The target was a DUF302 domain-containing protein from Actinomycetota.

Target sequence: MEYSYRRVATNGFERIREAIEREVPLHGFAVAGVHDLQATLAAKGFPIQPLCIYELVLDSELSGQDGIALLTPCRLHVYVEEGEVWVGAIRPTLMALMFPEARIEVLASKVEERVVGLVDSAVA

Starting nanobody, numbered sequentially along the chain: QVQLQESGGGLVQAGGSLRLSCAASGRTFSLDFLGWFRQAPGKEREFVAAINVVIGTTNYADSVKGRFTISRDNAKNTVYLQMNSLKPEDTAVYYCAAVELVSSGDVEMYWGQGTQVTVSS

Backbone model:
């Protein structure tokens, strides 16, 4: 079972962050929060490579749908692993599997298409 | 809001292997990392290994790299630490840790009770 969707980028970490911020609204999202975790976690004794998390909310088209609260905010990770910059996110369709009684399979697939599109565009 | 339960500690001879488990329960869907720290008598707690529970990336302290492997059970918010080629200096209480990103932009750390690992020479 694949929990996440991720792609490797050819640009540097800060260039990818800029691309994400530019692409987010083009894929039907807005940034609700940004967290630079490397410094924060290092201060707590938990050393990691660069990691930034974007909390993304959906625009008005999907934001009013039943069950959307299980799918938002979407957390988009930008991180360095073994010298490469990656962009990745949890698959919204995983939430449909974890909460079958919510009956959100179709909605989750729609949100996932937007997440996949965003990730692919940010790393292009 | 997150409870962590370690298991699998014990006494082992140098060169041997041991596998630790940590089960996370409670509001586990908001966690970003699960991992392990250790503390030997008279020393400060030190980082051992961590896994990002969303994307699966791992990180290791230099002292354990190549000997320890962190992994996750995808079905059960459980993380494992496979410890191979154990040395007496690996003797410590091993603590499971979890990291949750909170809305203020900071992180919250949760700790287990610890499990003793003793490596005899």
């Amino acid at each position: 079972m694949e929990y996440s969707y991720r792609r490797v980028a050819t640009n540097g970490f800060e260039r990818i962050r800029e691309a994400i911020e530019r692409e987010v609204p083009l894929h039907g999202f807005a940034v609700a929060g940004v967290h630079d975790l490397q410094a924060t976690l290092a201060a707590k004794g938990f050393p990691i490579q660069p990691l930034c998390i974007y909390e993304l909310v959906l625009d008005s088209e999907l934001s009013g749908q039943d069950g959307i609260a299980l799918l938002t905010p979407c957390r988009l990770h930008v991180y360095v692993e073994e010298g490469e910059v990656w962009v990745g996110a949890i698959r919204p369709t995983l939430m449909a599997l974890m909460f079958p009684e919510a009956r959100i399979e179709v909605l989750a697939s729609k949100v996932e298409e937007r997440v996949v599109g965003l990730v692919d565009s940010a790393v292009a | 809001q997150v409870q962590l339960q370690e298991s699998g500690g014990g006494l082992v001879q140098a060169g041997g292997s041991l596998r630790l488990s940590c089960a996370a329960s409670g509001r586990t869907f908001s966690l970003d990392f699960l991992g392990w720290f250790r503390q030997a008598p008279g020393k400060e707690r030190e980082f051992v290994a961590a896994i990002n529970v969303v994307i699966g990336t791992t990180n290791y302290a230099d002292s354990v790299k190549g000997r320890f492997t962190i992994s996750r059970d995808n079905a059960k918010n459980t993380v494992y630490l496979q410890m191979n080629s154990l040395k007496p200096e690996d003797t410590a209480v091993y603590y499971c840790a979890a990291v949750e990103l909170v809305s203020s932009g900071d992180v919250e750390m949760y700790w287990g009770q610890g499990t003793q690992v003793t490596v005899s020479s």

All structures were computed, and every effect on binding is a prediction drawn from them rather than a measurement.

The first candidate carried Val99Tyr in CDR3, where the valine lay against the target's Leu41 and Phe46. Should this edit be made, the prediction ran, recognition of the target would deteriorate. No reliable pose emerged, perhaps because tyrosine was too bulky for the space between the target's helix and loop. The starting design remained the baseline.

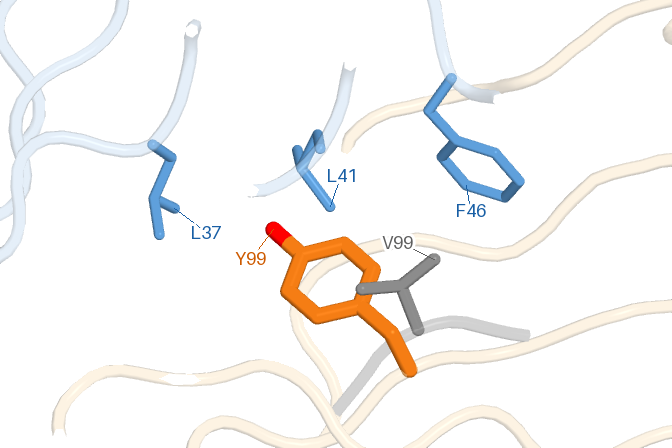
Val99Tyr with target Leu37, Leu41 and Phe46, showing the old side chain in gray, the new in orange and the target's residues in blue. Here and below, any dashes link polar atoms that lie close in one sampled model; some don't hold up in repeat predictions, and the text doesn't count them.

Met109Tyr replaced a CDR3 methionine that touched target Lys44 and Phe46. Binding was evaluated computationally, and the edit hurt it. The complex could not be modelled with confidence, but the tyrosine hydroxyl may have been poorly accommodated beside Phe46. The edit was dropped.

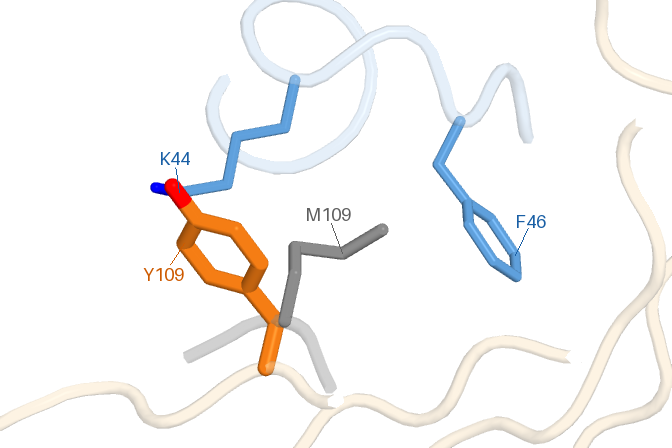
Met109Tyr laid onto the earlier design's pose, with target Lys44 and Phe46.

Gly105Gln and Val107Thr were combined in CDR3. The glycine grazed target His35, and the valine rested on the helix residues Thr40, Leu41 and Lys44. The pair was predicted to make the nanobody bind worse and was discarded. The pose was uncertain; lost glycine flexibility or a more polar residue against the helix could have been responsible.

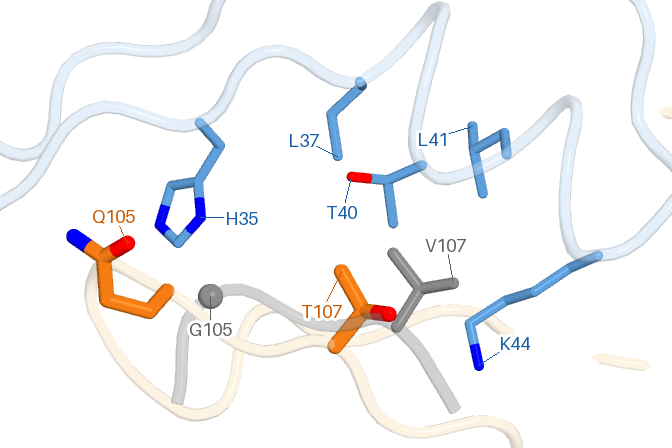
Gly105Gln and Val107Thr with target His35, Leu37, Thr40, Leu41 and Lys44.

Thr57Glu altered a CDR2 residue in contact with target Glu81. Taken alone, this variant was expected to bind less tightly than the baseline, which was kept. It gave no dependable pose, and repulsion between neighboring carboxylates was a plausible cause.

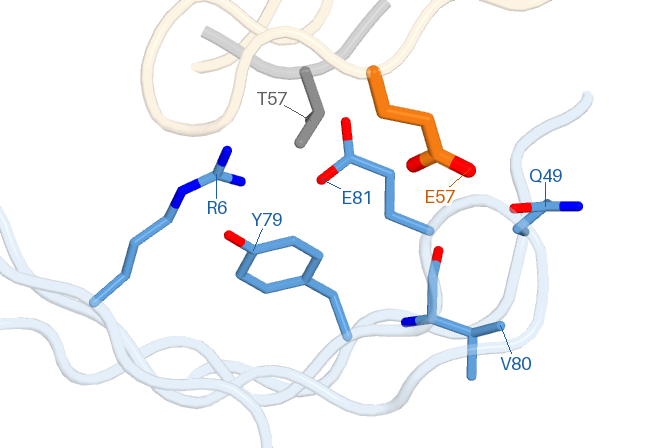
Thr57Glu with target Arg6, Gln49, Tyr79, Val80 and Glu81.

Ile55Trp in CDR2 was paired with Leu101Ser in CDR3. The isoleucine touched target His77 and Tyr79, and the leucine touched His35 and Leu37. The edits greatly boosted predicted affinity, and this candidate became the baseline. Trp55 kept the old contacts, extended across the target's strands to Ser4, Arg6, Gly88 and Ala89, and hydrogen-bonded to His77. Ser101 stayed against His35, while the binder's Asp32 picked up Leu37. The broad indole ring probably suited the sheet surface, although the edits were not separated here.

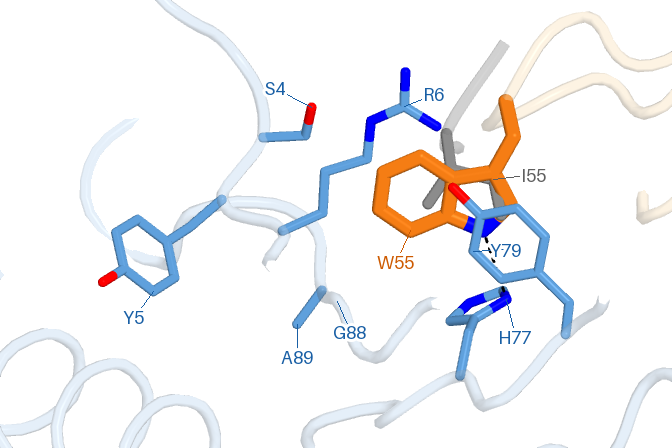
Ile55Trp with target Ser4, Arg6, His77, Tyr79, Gly88 and Ala89.

Phe33Trp enlarged a CDR1 residue that sat among target Leu41, Phe46, Ile48 and Leu51. With this edit, recognition was predicted to deteriorate, so it was not retained. Trp33 kept these partners except Leu41, and the backbone of binder residues 102 and 105 formed hydrogen bonds to target His35 and Thr40, respectively. The larger ring may have fitted awkwardly, but the contacts gave no clear explanation.

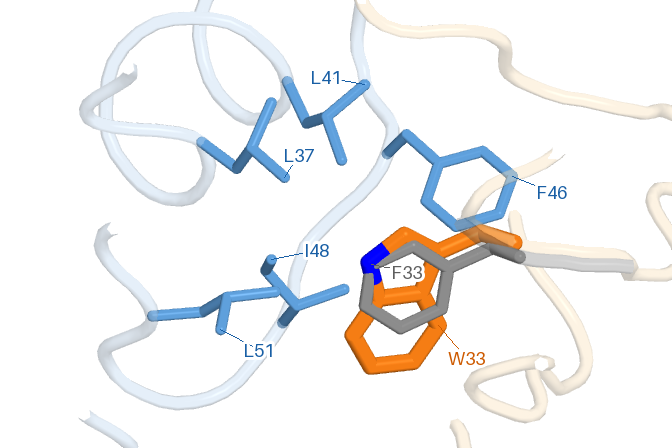
Phe33Trp with target Leu37, Leu41, Phe46, Ile48 and Leu51.

Val102Tyr changed a CDR3 residue that only brushed target His35. On evaluation, it neither helped nor hurt modelled binding appreciably, and the baseline stood. Tyr102 hydrogen-bonded to His35 through its backbone, so the ring itself probably added little. Elsewhere, binder Ser101 moved from His35 to Leu37, Asp32 left Leu37, and Thr57 reached Tyr79.

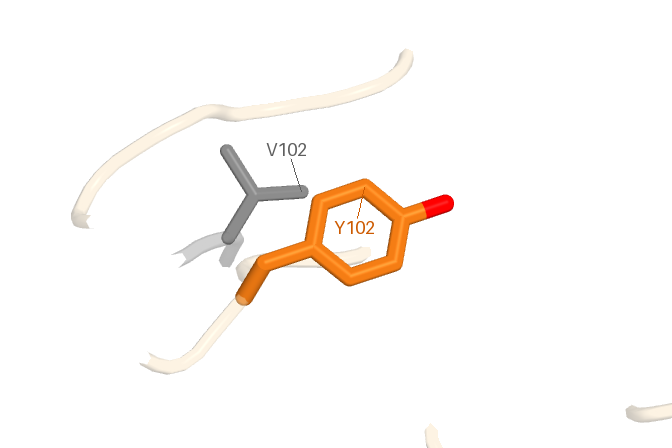
Val102Tyr, with no target residue close enough to be drawn.

Trp55Leu and Val102Leu came next, replacing the tryptophan spread over the target's sheet and the valine at the edge of His35. Together they made the nanobody bind far worse in the prediction and were rejected. No trustworthy pose was found. Removal of the indole was the likelier cause, given how little the valine had touched.

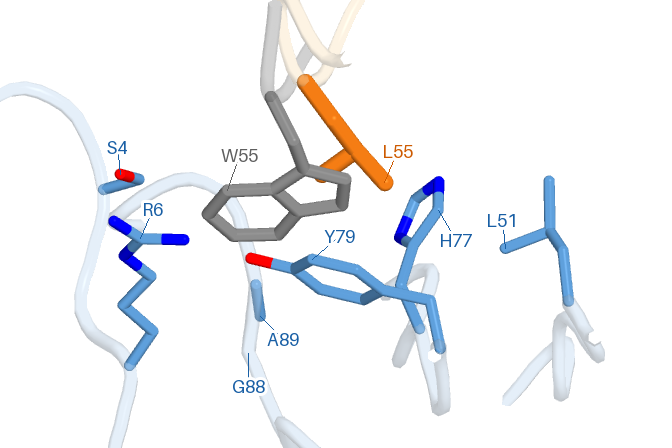
Trp55Leu with target Ser4, Arg6, Leu51, His77, Tyr79, Gly88 and Ala89.

Asp32Glu and Phe33Met were made together in CDR1. The aspartate touched target Leu37 and formed a salt bridge with Arg75, while the phenylalanine met Leu41, Phe46, Ile48 and Leu51. This variant was expected to bind less tightly than the baseline and was set aside. Glu32 kept its contacts, reached Ile53 and hydrogen-bonded to His77, but Met33 retained only Phe46. In CDR2, Val54 lost His77, Trp55 lost its hydrogen bond to that residue, and Thr57 left Glu81. The longer acid may have competed for His77, though either edit could have mattered.

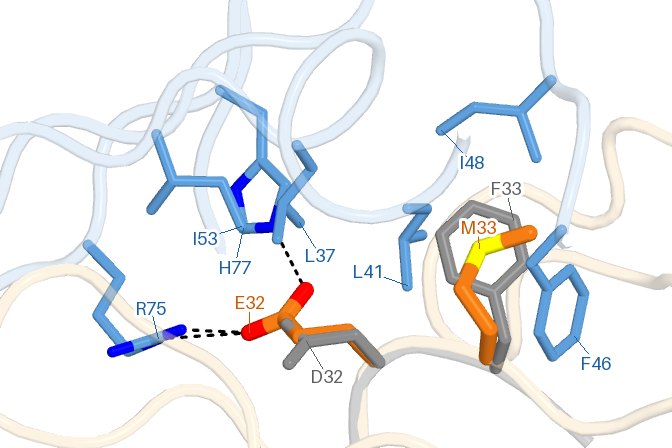
Asp32Glu and Phe33Met with target Leu37, Leu41, Phe46, Ile48, Ile53, Arg75 and His77.

Val102Leu was then combined with Met109Phe. In the baseline, the valine skimmed target His35 and the methionine touched only Phe46. The edits raised predicted affinity, and both entered the baseline. Leu102 remained peripheral, whereas Phe109 contacted Leu41, Lys44 and Phe46, and binder Asn59 gained a hydrogen bond to the backbone of target Gln49. A ring without a hydroxyl plausibly suited this nonpolar patch, although Met109Phe was not tested alone.

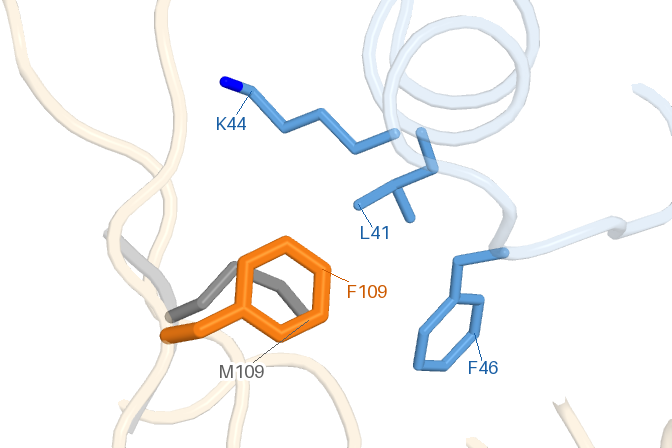
Met109Phe with target Leu41, Lys44 and Phe46.

Trp55Leu was tried by itself, removing the ring that covered target Ser4, Arg6, His77, Tyr79, Gly88 and Ala89. Recognition was predicted to deteriorate sharply, and the tryptophan stayed. The pose was again unresolved. This isolated the importance of Trp55, presumably because leucine could neither span the same surface nor hydrogen-bond to His77 through its side chain.

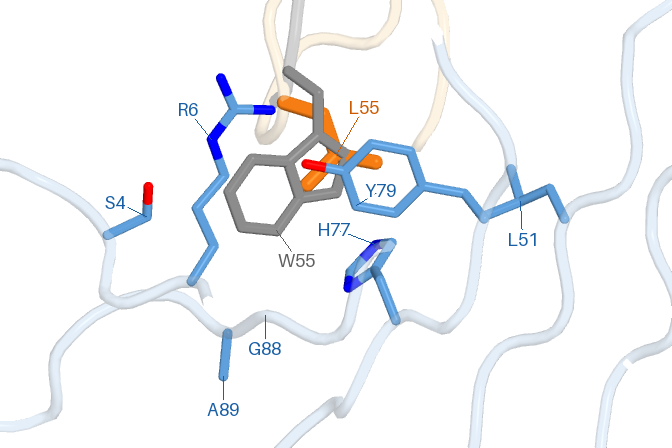
Trp55Leu with target Ser4, Arg6, Leu51, His77, Tyr79, Gly88 and Ala89.

Phe33Ile and Val99Ile altered two binder residues that shared target Phe46, with the phenylalanine also touching Leu41, Ile48 and Leu51. When evaluated, the pair hurt computed binding and was not adopted. Ile33 touched only Ile48, Ile99 shifted to Leu41, and binder Ser101 lost a hydrogen bond to target Arg75. Neither isoleucine engaged Phe46, which may have loosened the hold on the target's loop.

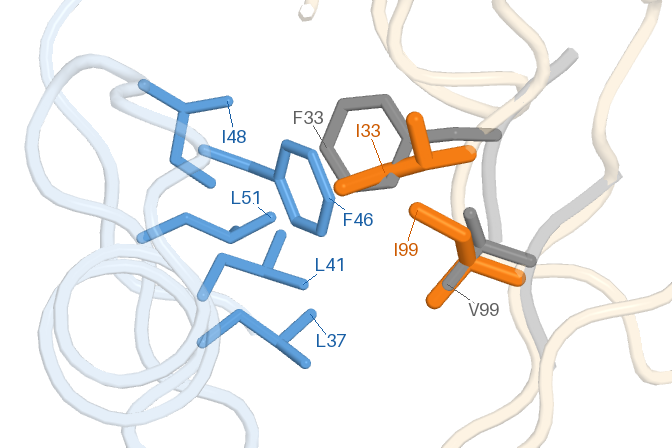
Phe33Ile and Val99Ile with target Leu37, Leu41, Phe46, Ile48 and Leu51.

Asp32Glu was paired with Trp55Tyr, changing both the salt-bridge partner of target Arg75 and the ring on the sheet. The edits were predicted to make the nanobody bind worse, leaving the baseline unchanged. Tyr55 preserved most of the tryptophan's contacts and added hydrogen bonds to the backbone of Gly88 and Ala89. Glu32 hydrogen-bonded to His77 but lost the salt bridge, and binder Val54 again left His77. Disturbance around Arg75 and His77 was a possible cause, but a cost from the smaller ring could not be excluded.

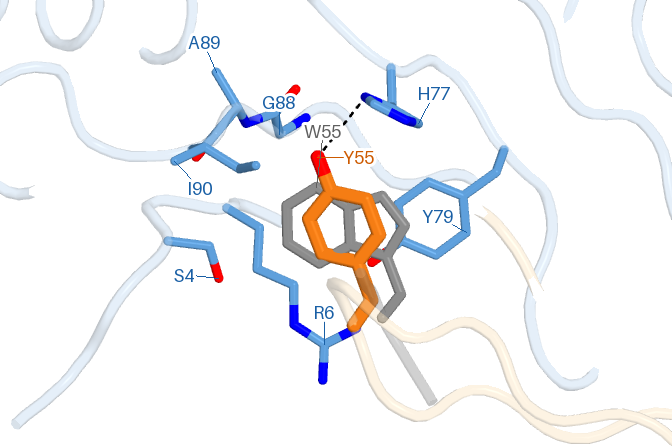
Trp55Tyr with target Ser4, Arg6, His77, Tyr79, Gly88, Ala89 and Ile90.

Phe33Met was examined singly, at the site bordered by target Leu41, Phe46, Ile48 and Leu51. Taken alone, it was expected to bind less tightly than the baseline and was dropped. Met33 touched only Phe46, and binder Ser101 lost its hydrogen bond to Arg75. These changes accompanied the decline without establishing its cause.

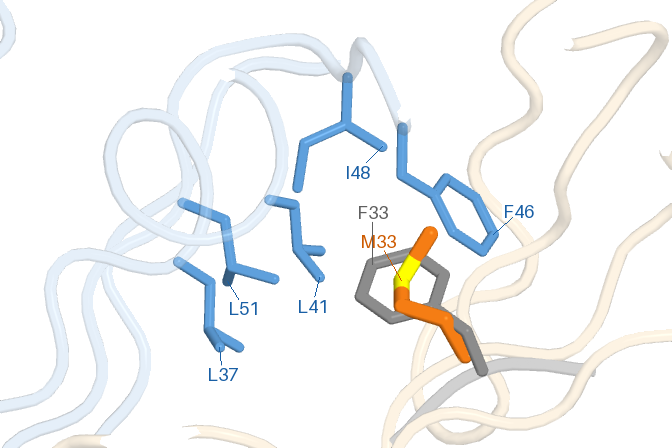
Phe33Met with target Leu37, Leu41, Phe46, Ile48 and Leu51.

Ser103Asp added a charge to a CDR3 position in marginal contact with target His35. The edit spared predicted affinity but was not carried forward. Asp103 made no persistent contact, and the bond from binder Ser101 to Arg75 disappeared. The position probably lay too far out to matter much.

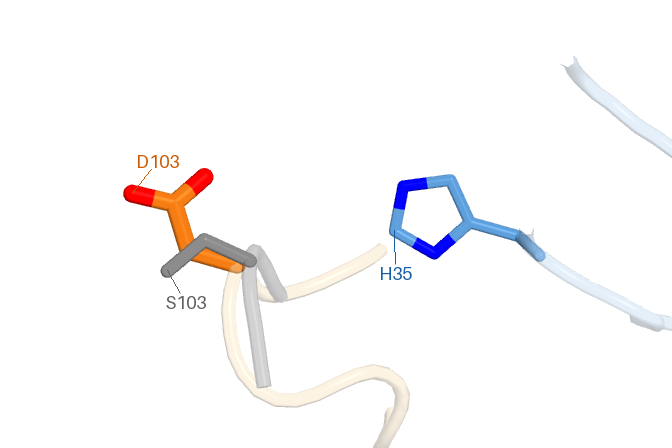
Ser103Asp with target His35.

Val54Glu and Phe109Leu were introduced together. The CDR2 valine lay against target His77 and Ile90, and the phenylalanine against Leu41, Lys44 and Phe46. With both edits, recognition was predicted to deteriorate severely, and neither was kept. The models yielded no credible pose. A charge beside Ile90, the loss of the ring beside Phe46, or both could have been responsible.

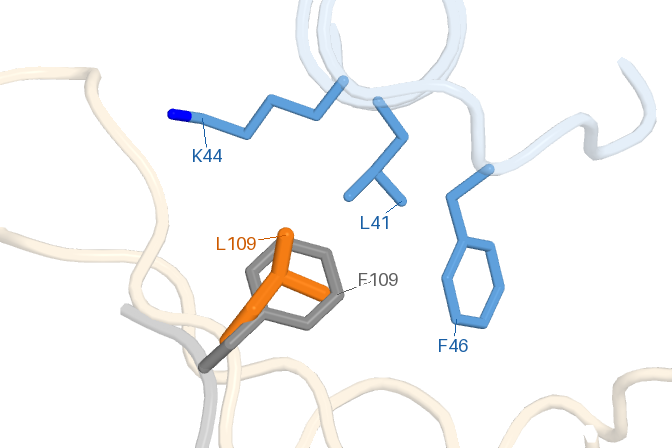
Phe109Leu with target Leu41, Lys44 and Phe46.

Phe33Arg and Val107Arg replaced the ring beside target Leu41, Phe46, Ile48 and Leu51 and the valine on Thr40, Leu41 and Lys44. Evaluation showed that the pair badly hurt modelled binding, and the baseline was retained. The binder could not be placed reliably. Long, positive side chains may have been unwelcome near the target's Lys44 and Arg75.

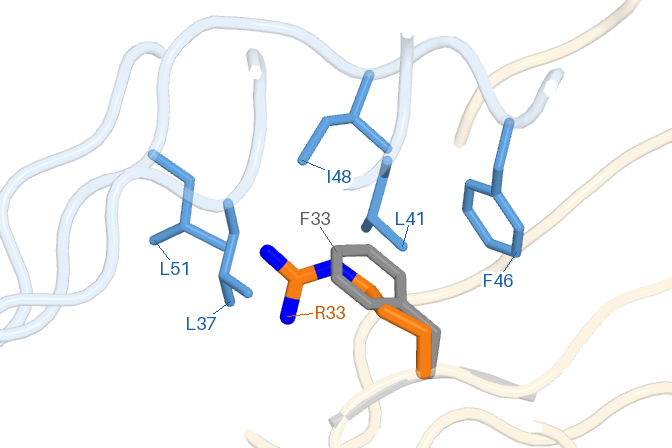
Phe33Arg laid onto the earlier design's pose, with target Leu37, Leu41, Phe46, Ile48 and Leu51.

Phe33Glu put an acid in place of the same ring, next to target Leu41, Phe46, Ile48 and Leu51. It was predicted to make the nanobody bind far better, and it became part of the baseline. Glu33 touched only Phe46 and Ile48, and binder Asn59 switched its hydrogen bond from the backbone of Gln49 to that of Pro47. These contacts did not explain the gain. Longer-range attraction to the target's basic residues was conceivable, but Glu33 formed no salt bridge.

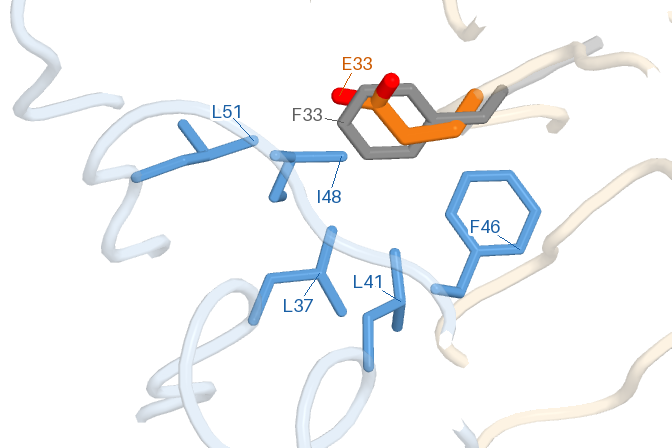
Phe33Glu with target Leu37, Leu41, Phe46, Ile48 and Leu51.

This candidate was the best overall. It carried Phe33Glu, Ile55Trp, Leu101Ser, Val102Leu and Met109Phe, had a confidently modelled interface, and was predicted to bind far better than the starting design.

Final sequence: QVQLQESGGGLVQAGGSLRLSCAASGRTFSLDELGWFRQAPGKEREFVAAINVVWGTTNYADSVKGRFTISRDNAKNTVYLQMNSLKPEDTAVYYCAAVESLSSGDVEFYWGQGTQVTVSS

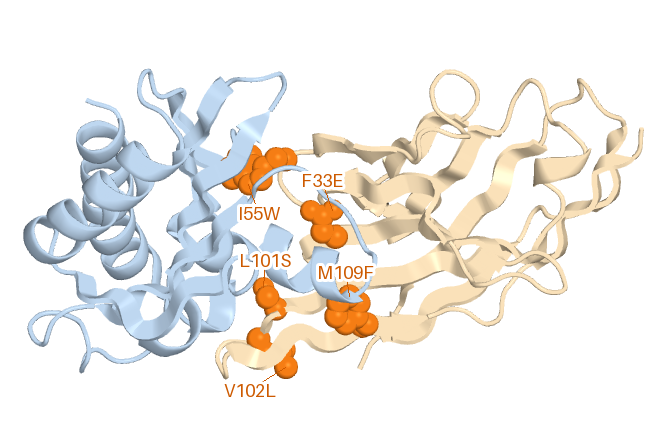
The whole final complex, with the target in pale blue, the binder in pale orange and side chains differing from the start as orange spheres.

The predictions favored a binder that engaged both the target's sheet and its adjacent helix and loop. On the sheet, they favored tryptophan at binder position 55, covering the surface around His77 and Tyr79, with Val54 against Ile90 and Asp32 and Ser101 bonded to Arg75. Around target Leu41 and Phe46, they favored a compact valine at 99 and phenylalanine at 109, supported by Val107 on the helix and framework Phe37, Phe47 and Asn59 along the loop. At position 33, glutamate was preferred to every hydrophobic residue tried, despite its nonpolar neighbors. Positions 102 and 103 appeared tolerant.

The predictions disfavored leucine at 55, tyrosine at 99 or 109, an acid at 57 beside target Glu81, and tryptophan or methionine at 33. Glutamate at 32 or 54, arginine at 33 or 107, and leucine at 109 also warranted caution, although each was tested only alongside another edit.